# Mutating a nanobody against a DUF2203 family protein

The surface this nanobody covers, on a DUF2203 family protein from Actinomycetota, is made of a helical face, a short neighboring strand and part of the N-terminal tail. It mixes hydrophobic side chains with charged ones. All structures and binding effects here are model predictions, so experiments could tell a different story.

Target sequence: MSEEEEKPIRHFSAEEANALLPSVAPLVEELRDAHALMEERQDEVTESIPTNGGGAVHREFREATSRAAKALGGLEELGLVVRDPSSGLVDFPAVREGQEVFLCWRLGEPSVAWFHPPETGFAGREPL

Starting nanobody: EVQLVESGGGLVQAGGSLRLSCVASGIGSKLLNMAWYRQPPGNERDWVATIILADTDYADSVKGRFTVSRDNAKNTLYLQMNSLEPEDTATYYCWDKNLRIWGQGTLVTVSS

Predicted structure:
């Protein structure tokens, strides 16, 4: 079994999640921006006929992918679940009334103020 | 909940090819950070390959023979296995590193 499988899931209180936002928000913003660039360059690579492999578009794609992967890794090291890079949606694993839930935050929201059970996702989120 | 279901395993002769699939069902996984592992009979699970967004990495023993990819429209992770050897015989598992969930596994048997 890998070391990752043996690590316990970090559970956050609402207070802990909100205290982490100054660290989380820049990573989510970087992930959103790099992921958008990655997808844009991937579309251009797929649709274009490059004159000689590797041009600037391919280099930009690789660089954007590396930036996005690094930001994703940083969020995962903090214990977050990244739901949607495009909208900047992340979840903090939590326990509420003895049940596993997620505290939900999307880039642009002023605080971690919502939760949802695993089965409903963002669409089913409720105020804390 | 997210469930991962592998398929595509089977019996194949050495030198052959096989493509495994890992389908994510349920709400909440876009397969952003995934890995393939394998467990040979009587042994521990070994890392095979990782895909993080578009970046891939492979164990030395499979480099050049195996390719991991993802089809976002189908929410499916693939492992293309070429030039199979008897040492590749194992149960293959997909792993979602972000959600820390395993699939149930699919058996690959490579005969000489």
């Amino acid at each position: 079994m890998s070391e990752e499988e043996e690590k316990p899931i970090r559970h956050f209180s609402a207070e802990e999640a909100n205290a982490l936002l100054p660290s989380v928000a820049p990573l989510v913003e970087e992930l959103r921006d790099a992921h958008a660039l990655m997808e844009e360059r991937q579309d251009e690579v797929t649709e274009s006929i490059p004159t000689n492999g590797g041009g600037a578009v391919h280099r930009e794609f690789r660089e954007a992918t590396s930036r996005a992967a690094k930001a994703l890794g940083g969020l995962e090291e903090l214990g977050l679940v990244v739901r949607d890079p495009s909208s900047g949606l992340v979840d903090f694993p939590a326990v509420r009334e003895g049940q596993e839930v997620f505290l939900c935050w999307r880039l642009g929201e002023p605080s971690v103020a919502w939760f949802h059970p695993p089965e409903t996702g963002f669409a089913g989120r409720e105020p804390l | 909940e997210v469930q991962l279901v592998e398929s595509g395993g089977g019996l194949v002769q050495a030198g052959g090819s096989l493509r495994l699939s890992c389908v994510a069902s349920g709400i909440g996984s876009k397969l952003l950070n995934m890995a393939w592992y394998r467990q040979p009979p009587g042994n521990e699970r070994d890392w095979v390959a990782t895909i993080i967004l578009a970046d891939t990495d492979y164990a030395d023993s499979v480099k050049g023979r195996f390719t991991v990819s993802r089809d976002n429209a189908k929410n499916t992770l693939y492992l293309q296995m070429n030039s199979l050897e008897p040492e590749d015989t194992a149960t293959y598992y997909c792993w979602d590193k972000n959600l820390r969930i395993w699939g149930q596994g699919t058996l690959v048997t490579v005969s000489s």

Numbering is sequential along each chain and follows no antibody scheme. Each candidate is compared with the working design, meaning the best one so far, and every mutation is in the nanobody.

## N98R

N98R, in CDR3, is predicted to weaken binding sharply. The original asparagine rests against target E76 and V81 and hydrogen-bonds to the backbone of L80 and V82. With arginine, no reliable bound structure emerges. A positive charge near E76 looks attractive, but the long side chain probably cannot reproduce that close fit to the backbone.

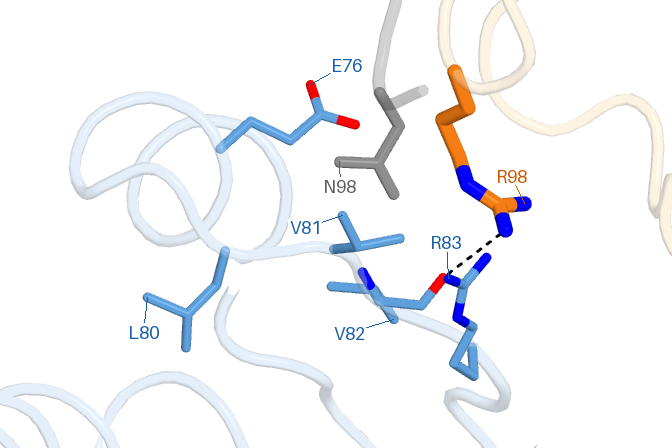
N98R near target E76, L80, V81, V82 and R83, with the old side chain gray, the new one orange and target residues blue. These views use one predicted model apiece and draw its polar contacts as dashes; the text counts only contacts that most of the models share.

## L32I

Predicted binding drops steeply with L32I in CDR1. Leucine sits against a hydrophobic patch formed by target L72, V82 and P85, whereas the isoleucine candidate cannot be placed with confidence. The two residues are the same size but branch at different carbons, which suggests that shape matters here.

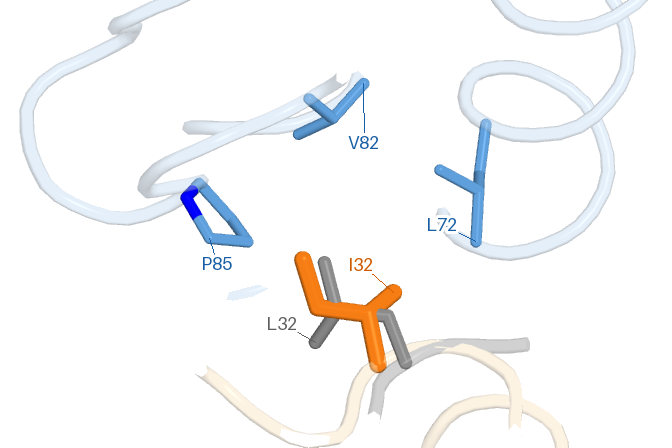
L32I beside target L72, V82 and P85.

## L32F

L32F is also predicted to weaken binding greatly. Leucine's packing against target L72, V82 and P85 gives way to an uncertain binding mode. Phenylalanine is just as greasy, but its larger, flat ring may not fit the same space.

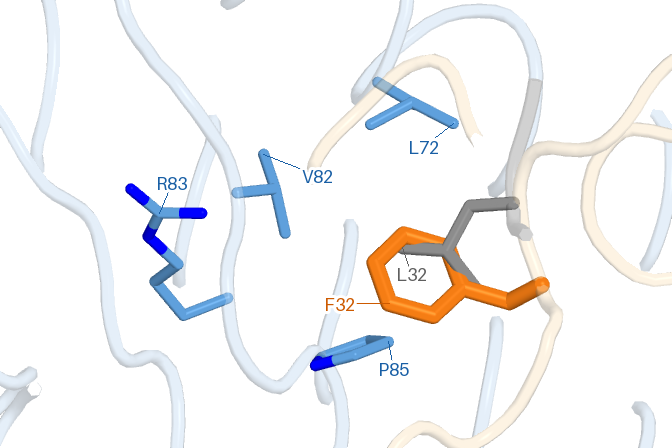
L32F with target L72, V82, R83 and P85.

## L99A

L99A, in CDR3, leaves predicted binding about the same. Leucine only grazes target V81 and R83, and alanine makes no consistent contact, so little seems to be at stake. Elsewhere, nanobody W47 and R100 gain packing on target M1 and I9 respectively, while nanobody G28 loses its backbone hydrogen bond to target R83. The starting sequence remains the working design.

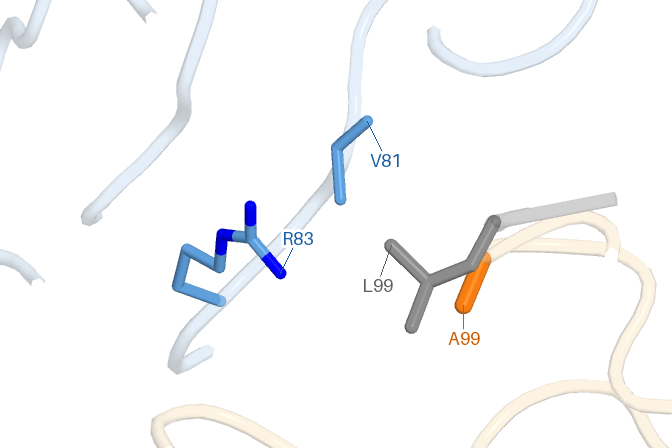
L99A next to target V81 and R83.

## L32M and D55P

Together, L32M and the CDR2 mutation D55P are predicted to make binding much weaker. L32 had filled the target's hydrophobic patch, while D55 had only brushed target T65, S66 and A69. The candidate has no dependable bound structure. Losing leucine would fit the earlier results, but proline could also distort CDR2, and the two effects cannot be separated.

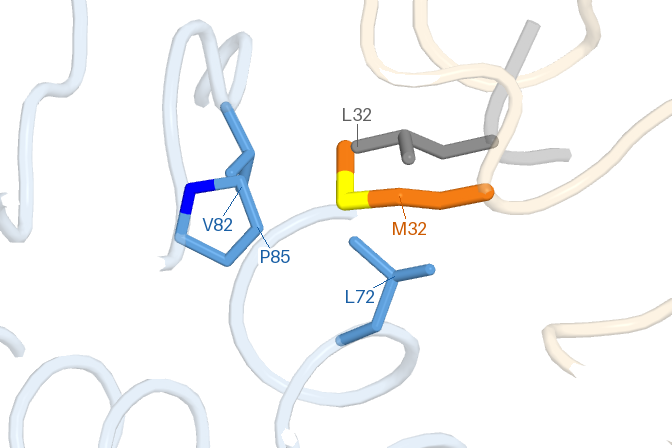
L32M against target L72, V82 and P85.

## L53V and K97L

A large predicted loss of binding follows L53V in CDR2 with K97L in CDR3. Before mutation, L53 lies on target A68, A69 and L72, and K97 touches E4 in the acidic tail. Afterward, the placement is uncertain. Valine may be too short to reach the helix, and leucine removes a positive charge near the tail. Either could be responsible.

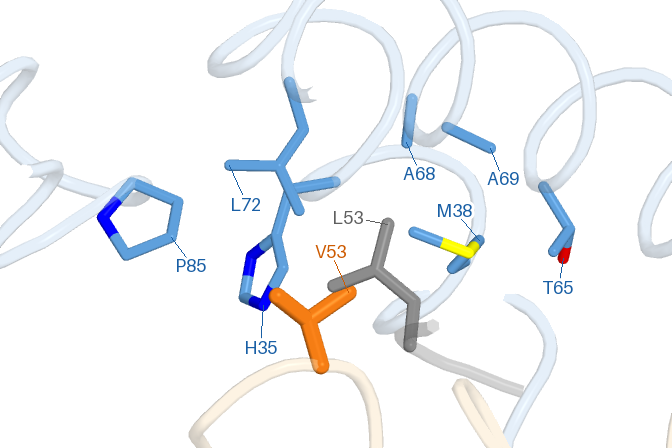
L53V with target H35, M38, T65, A68, A69, L72 and P85.

## N98T

N98T is predicted to weaken binding severely. Asparagine's hydrogen bonds to the backbone of target L80 and V82 have no trustworthy replacement, since the complex is no longer well defined. Threonine is polar, but it is branched near the backbone and, like arginine, lacks the side-chain amide that this site may prefer.

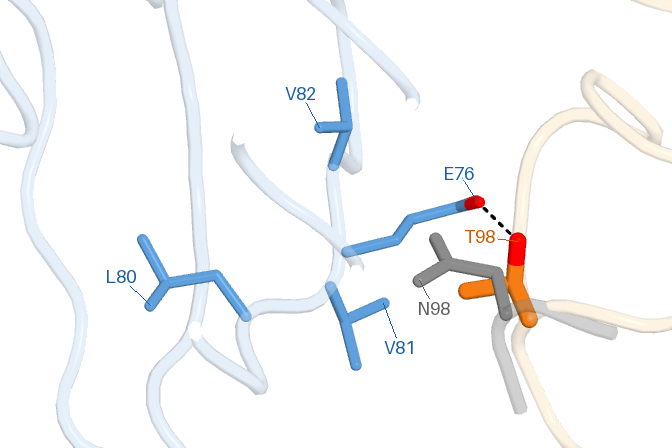
N98T near target E76, L80, V81 and V82.

## N33S

With N33S in CDR1, predicted binding is essentially unchanged. Serine hydrogen-bonds to target E76 just as asparagine does, so a smaller donor appears sufficient. Nanobody L53 loses its packing on target A69 at no evident cost. The mutation is not kept.

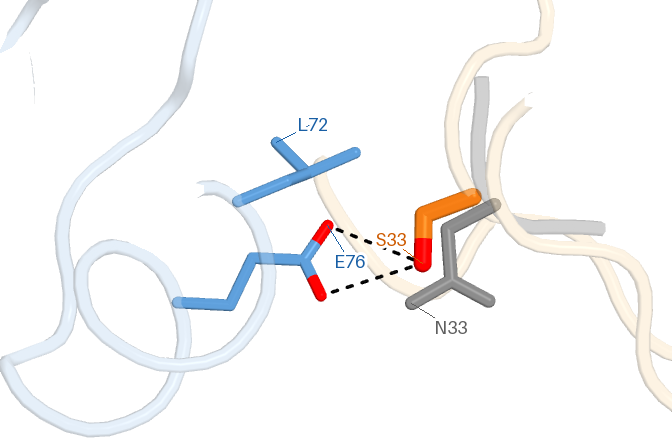
N33S beside target L72 and E76.

## N33H

N33H is predicted to strengthen binding. Histidine preserves the hydrogen bond to target E76 and also packs against that residue. Asparagine and serine supply only the bond, so the ring's extra contact is the likely benefit. This candidate becomes the working design.

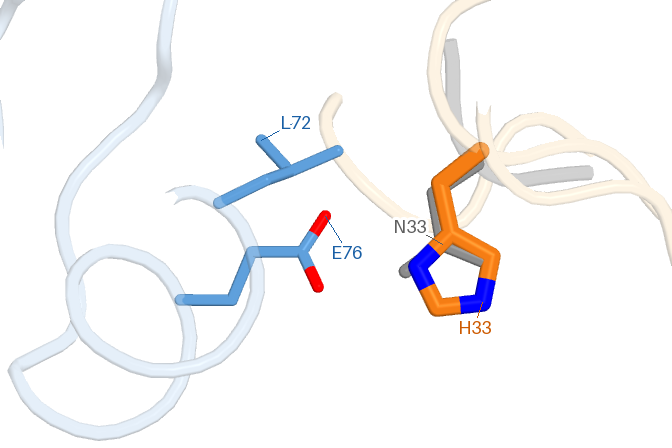
N33H beside target L72 and E76.

## L53F and N98Q

Combining L53F with N98Q makes little difference to predicted binding. In the working design, L53 contacts target A68 and A69, and phenylalanine extends this to L31, H35, M38 and L72. At position 98, glutamine retains the hydrogen bond to the target V82 backbone and adds one to E76, but gives up packing on V81 and V82. Nanobody L32 also loses contact with target L72. Gains and losses may cancel, and the pair is not carried forward.

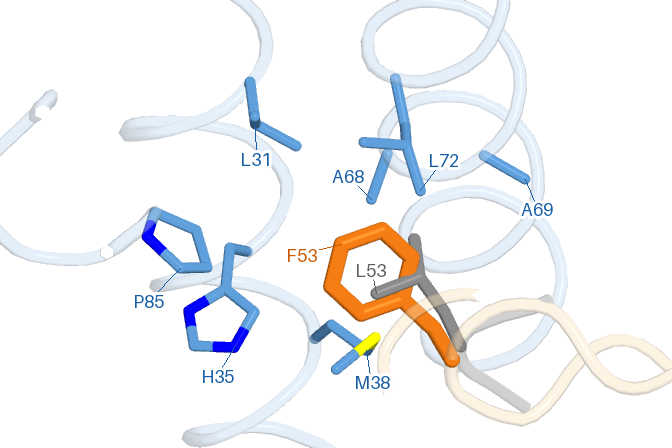
L53F among target L31, H35, M38, A68, A69, L72 and P85.

## D55S and R100S

Predicted binding holds about level with D55S and R100S. Position 55 goes from light contact with target T65, S66 and A69 to light contact with T65 alone. In CDR3, R100 packs against target K7 and hydrogen-bonds to its backbone, whereas serine hardly reaches it. That attachment to the tail therefore seems dispensable, at least in this pairing. Neither mutation is kept.

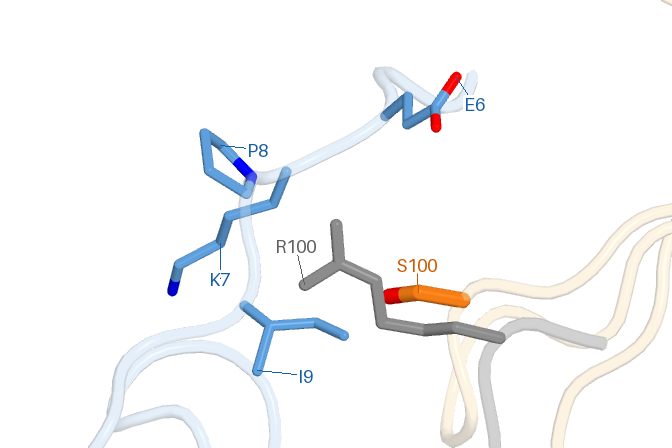
R100S near target E6, K7, P8 and I9.

## I27N and K97S

I27N in CDR1, paired with K97S, is predicted to weaken binding substantially. I27 had rested on target T120, and K97 had made only marginal contact with E76. No convincing complex forms with the pair. Lost hydrophobic packing at 27 or lost charge at 97 could matter, though such modest contacts do not readily explain so large a drop.

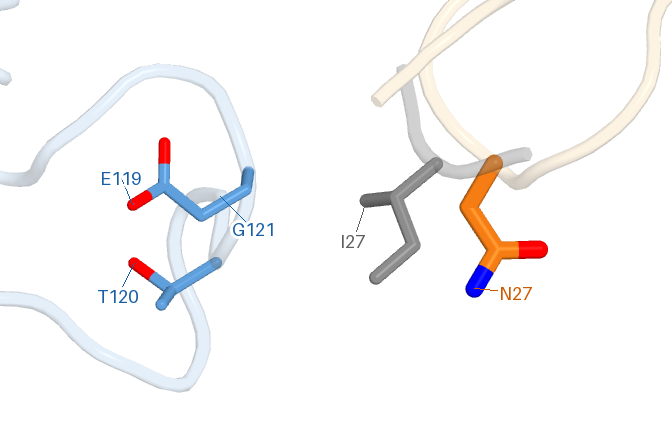
I27N, laid onto the earlier design's pose, with target E119, T120 and G121.

## L32I and R100V

The candidate carrying L32I and R100V is predicted to bind far more weakly. It replaces both the leucine on the target's hydrophobic patch and the arginine bonded to the target K7 backbone, and its position on the target is unresolved. L32I alone had a similar effect in the starting design, making it the likelier cause. Valine's own effect is unknown.

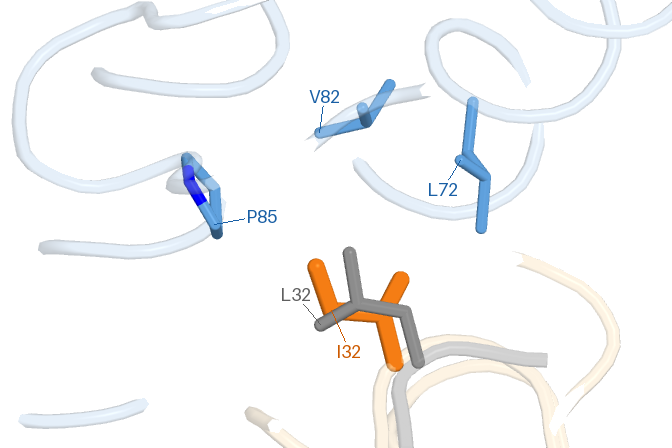
L32I with target L72, V82 and P85.

## N98Q and L99I

N98Q and L99I together are predicted to strengthen binding. Glutamine keeps asparagine's packing on target V81 and V82, and trades the hydrogen bond to the V82 backbone for one to E76. Position 99 goes from packing on V81 to just skimming R83.

Other contacts shift too. Nanobody K97 gains a salt bridge to target E6. Nanobody L53 picks up target H35 and loses A69, while nanobody A54 leaves target F61. The benefit may come from this broader resettling, and neither mutation can be credited alone. Both enter the working design.

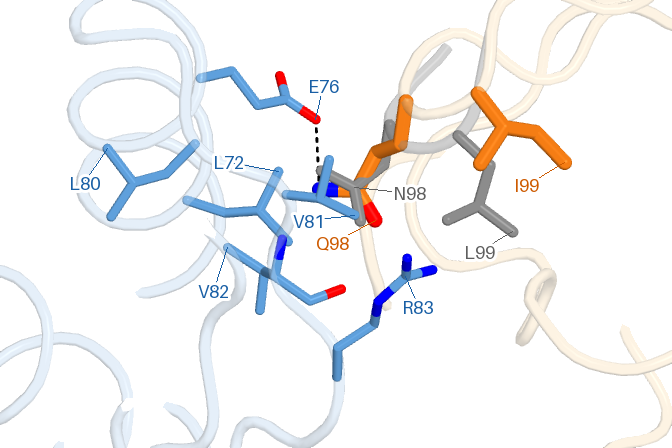
N98Q and L99I with target L72, E76, L80, V81, V82 and R83.

## K97R

K97R has no appreciable effect on predicted binding. Lysine packs against target E6 and forms a salt bridge with it, while arginine pairs with E4 instead. The acidic tail apparently offers either positive residue a partner. The working design keeps lysine.

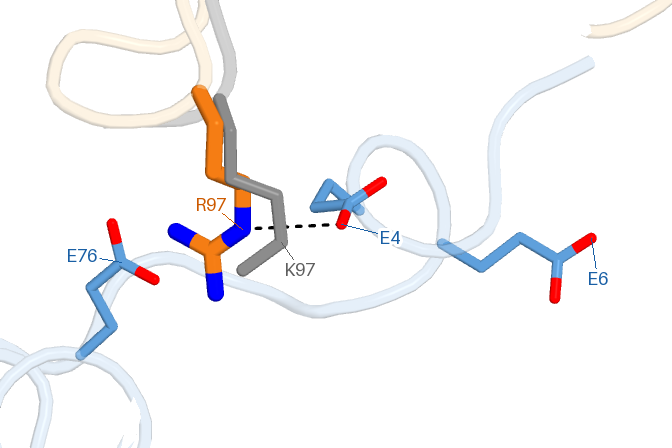
K97R near target E4, E6 and E76.

## K30E

Reversing a CDR1 charge with K30E is predicted to strengthen binding. Lysine makes only glancing contact with target R83, which is also positive. Glutamate packs against it and forms a salt bridge. Turning a likely repulsion into an attraction plausibly outweighs the accompanying loss of the hydrogen bond between nanobody Q98 and target E76. The mutation is kept.

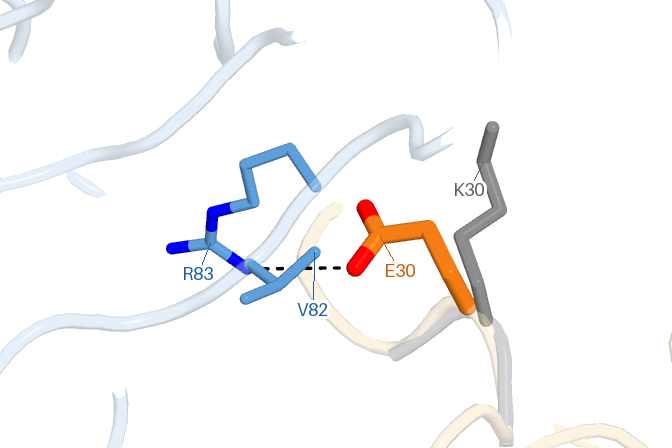
K30E beside target V82 and R83.

## The resulting nanobody

The best design carries K30E, N33H, N98Q and L99I. It is predicted to bind much more strongly than the starting nanobody, with a confidently modelled interface.

Final sequence: EVQLVESGGGLVQAGGSLRLSCVASGIGSELLHMAWYRQPPGNERDWVATIILADTDYADSVKGRFTVSRDNAKNTLYLQMNSLEPEDTATYYCWDKQIRIWGQGTLVTVSS

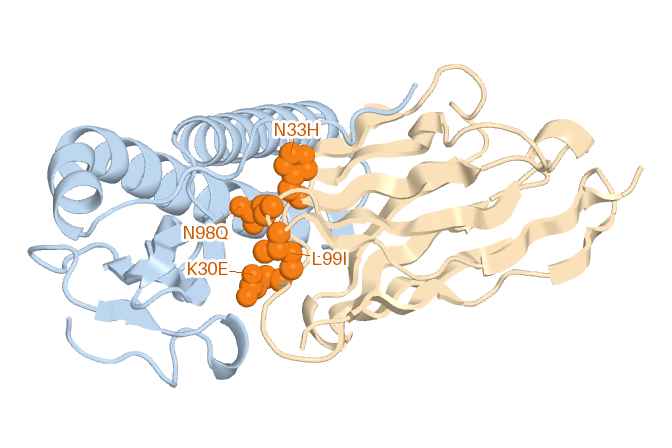
The whole final complex, with the target pale blue, the nanobody pale orange and side chains that differ from the start as orange spheres.

## What this target wants from a binder

The predictions favor a closely fitted hydrophobic center with complementary polar residues around it. Leucine at nanobody position 32 suits the patch of target L72, V82 and P85. Position 33 favors a hydrogen-bond donor for target E76, ideally histidine, which also packs against it. Position 30 favors glutamate opposite target R83. At 98, the amides asparagine and glutamine both fit along the target strand, and the final Q98 again bonds to the V82 backbone.

Nanobody I52 and L53 add hydrophobic cover on the target helices, and I27 rests on target E119 and T120. Keeping a large hydrophobic residue at 53, isoleucine at 27 and a positive charge at 97 looks prudent, although the losses there all come from paired mutations. Positions 55, 99 and 100 appear more forgiving.

The predictions argue most clearly against replacing L32, even with another hydrophobic residue, and against arginine or threonine at 98.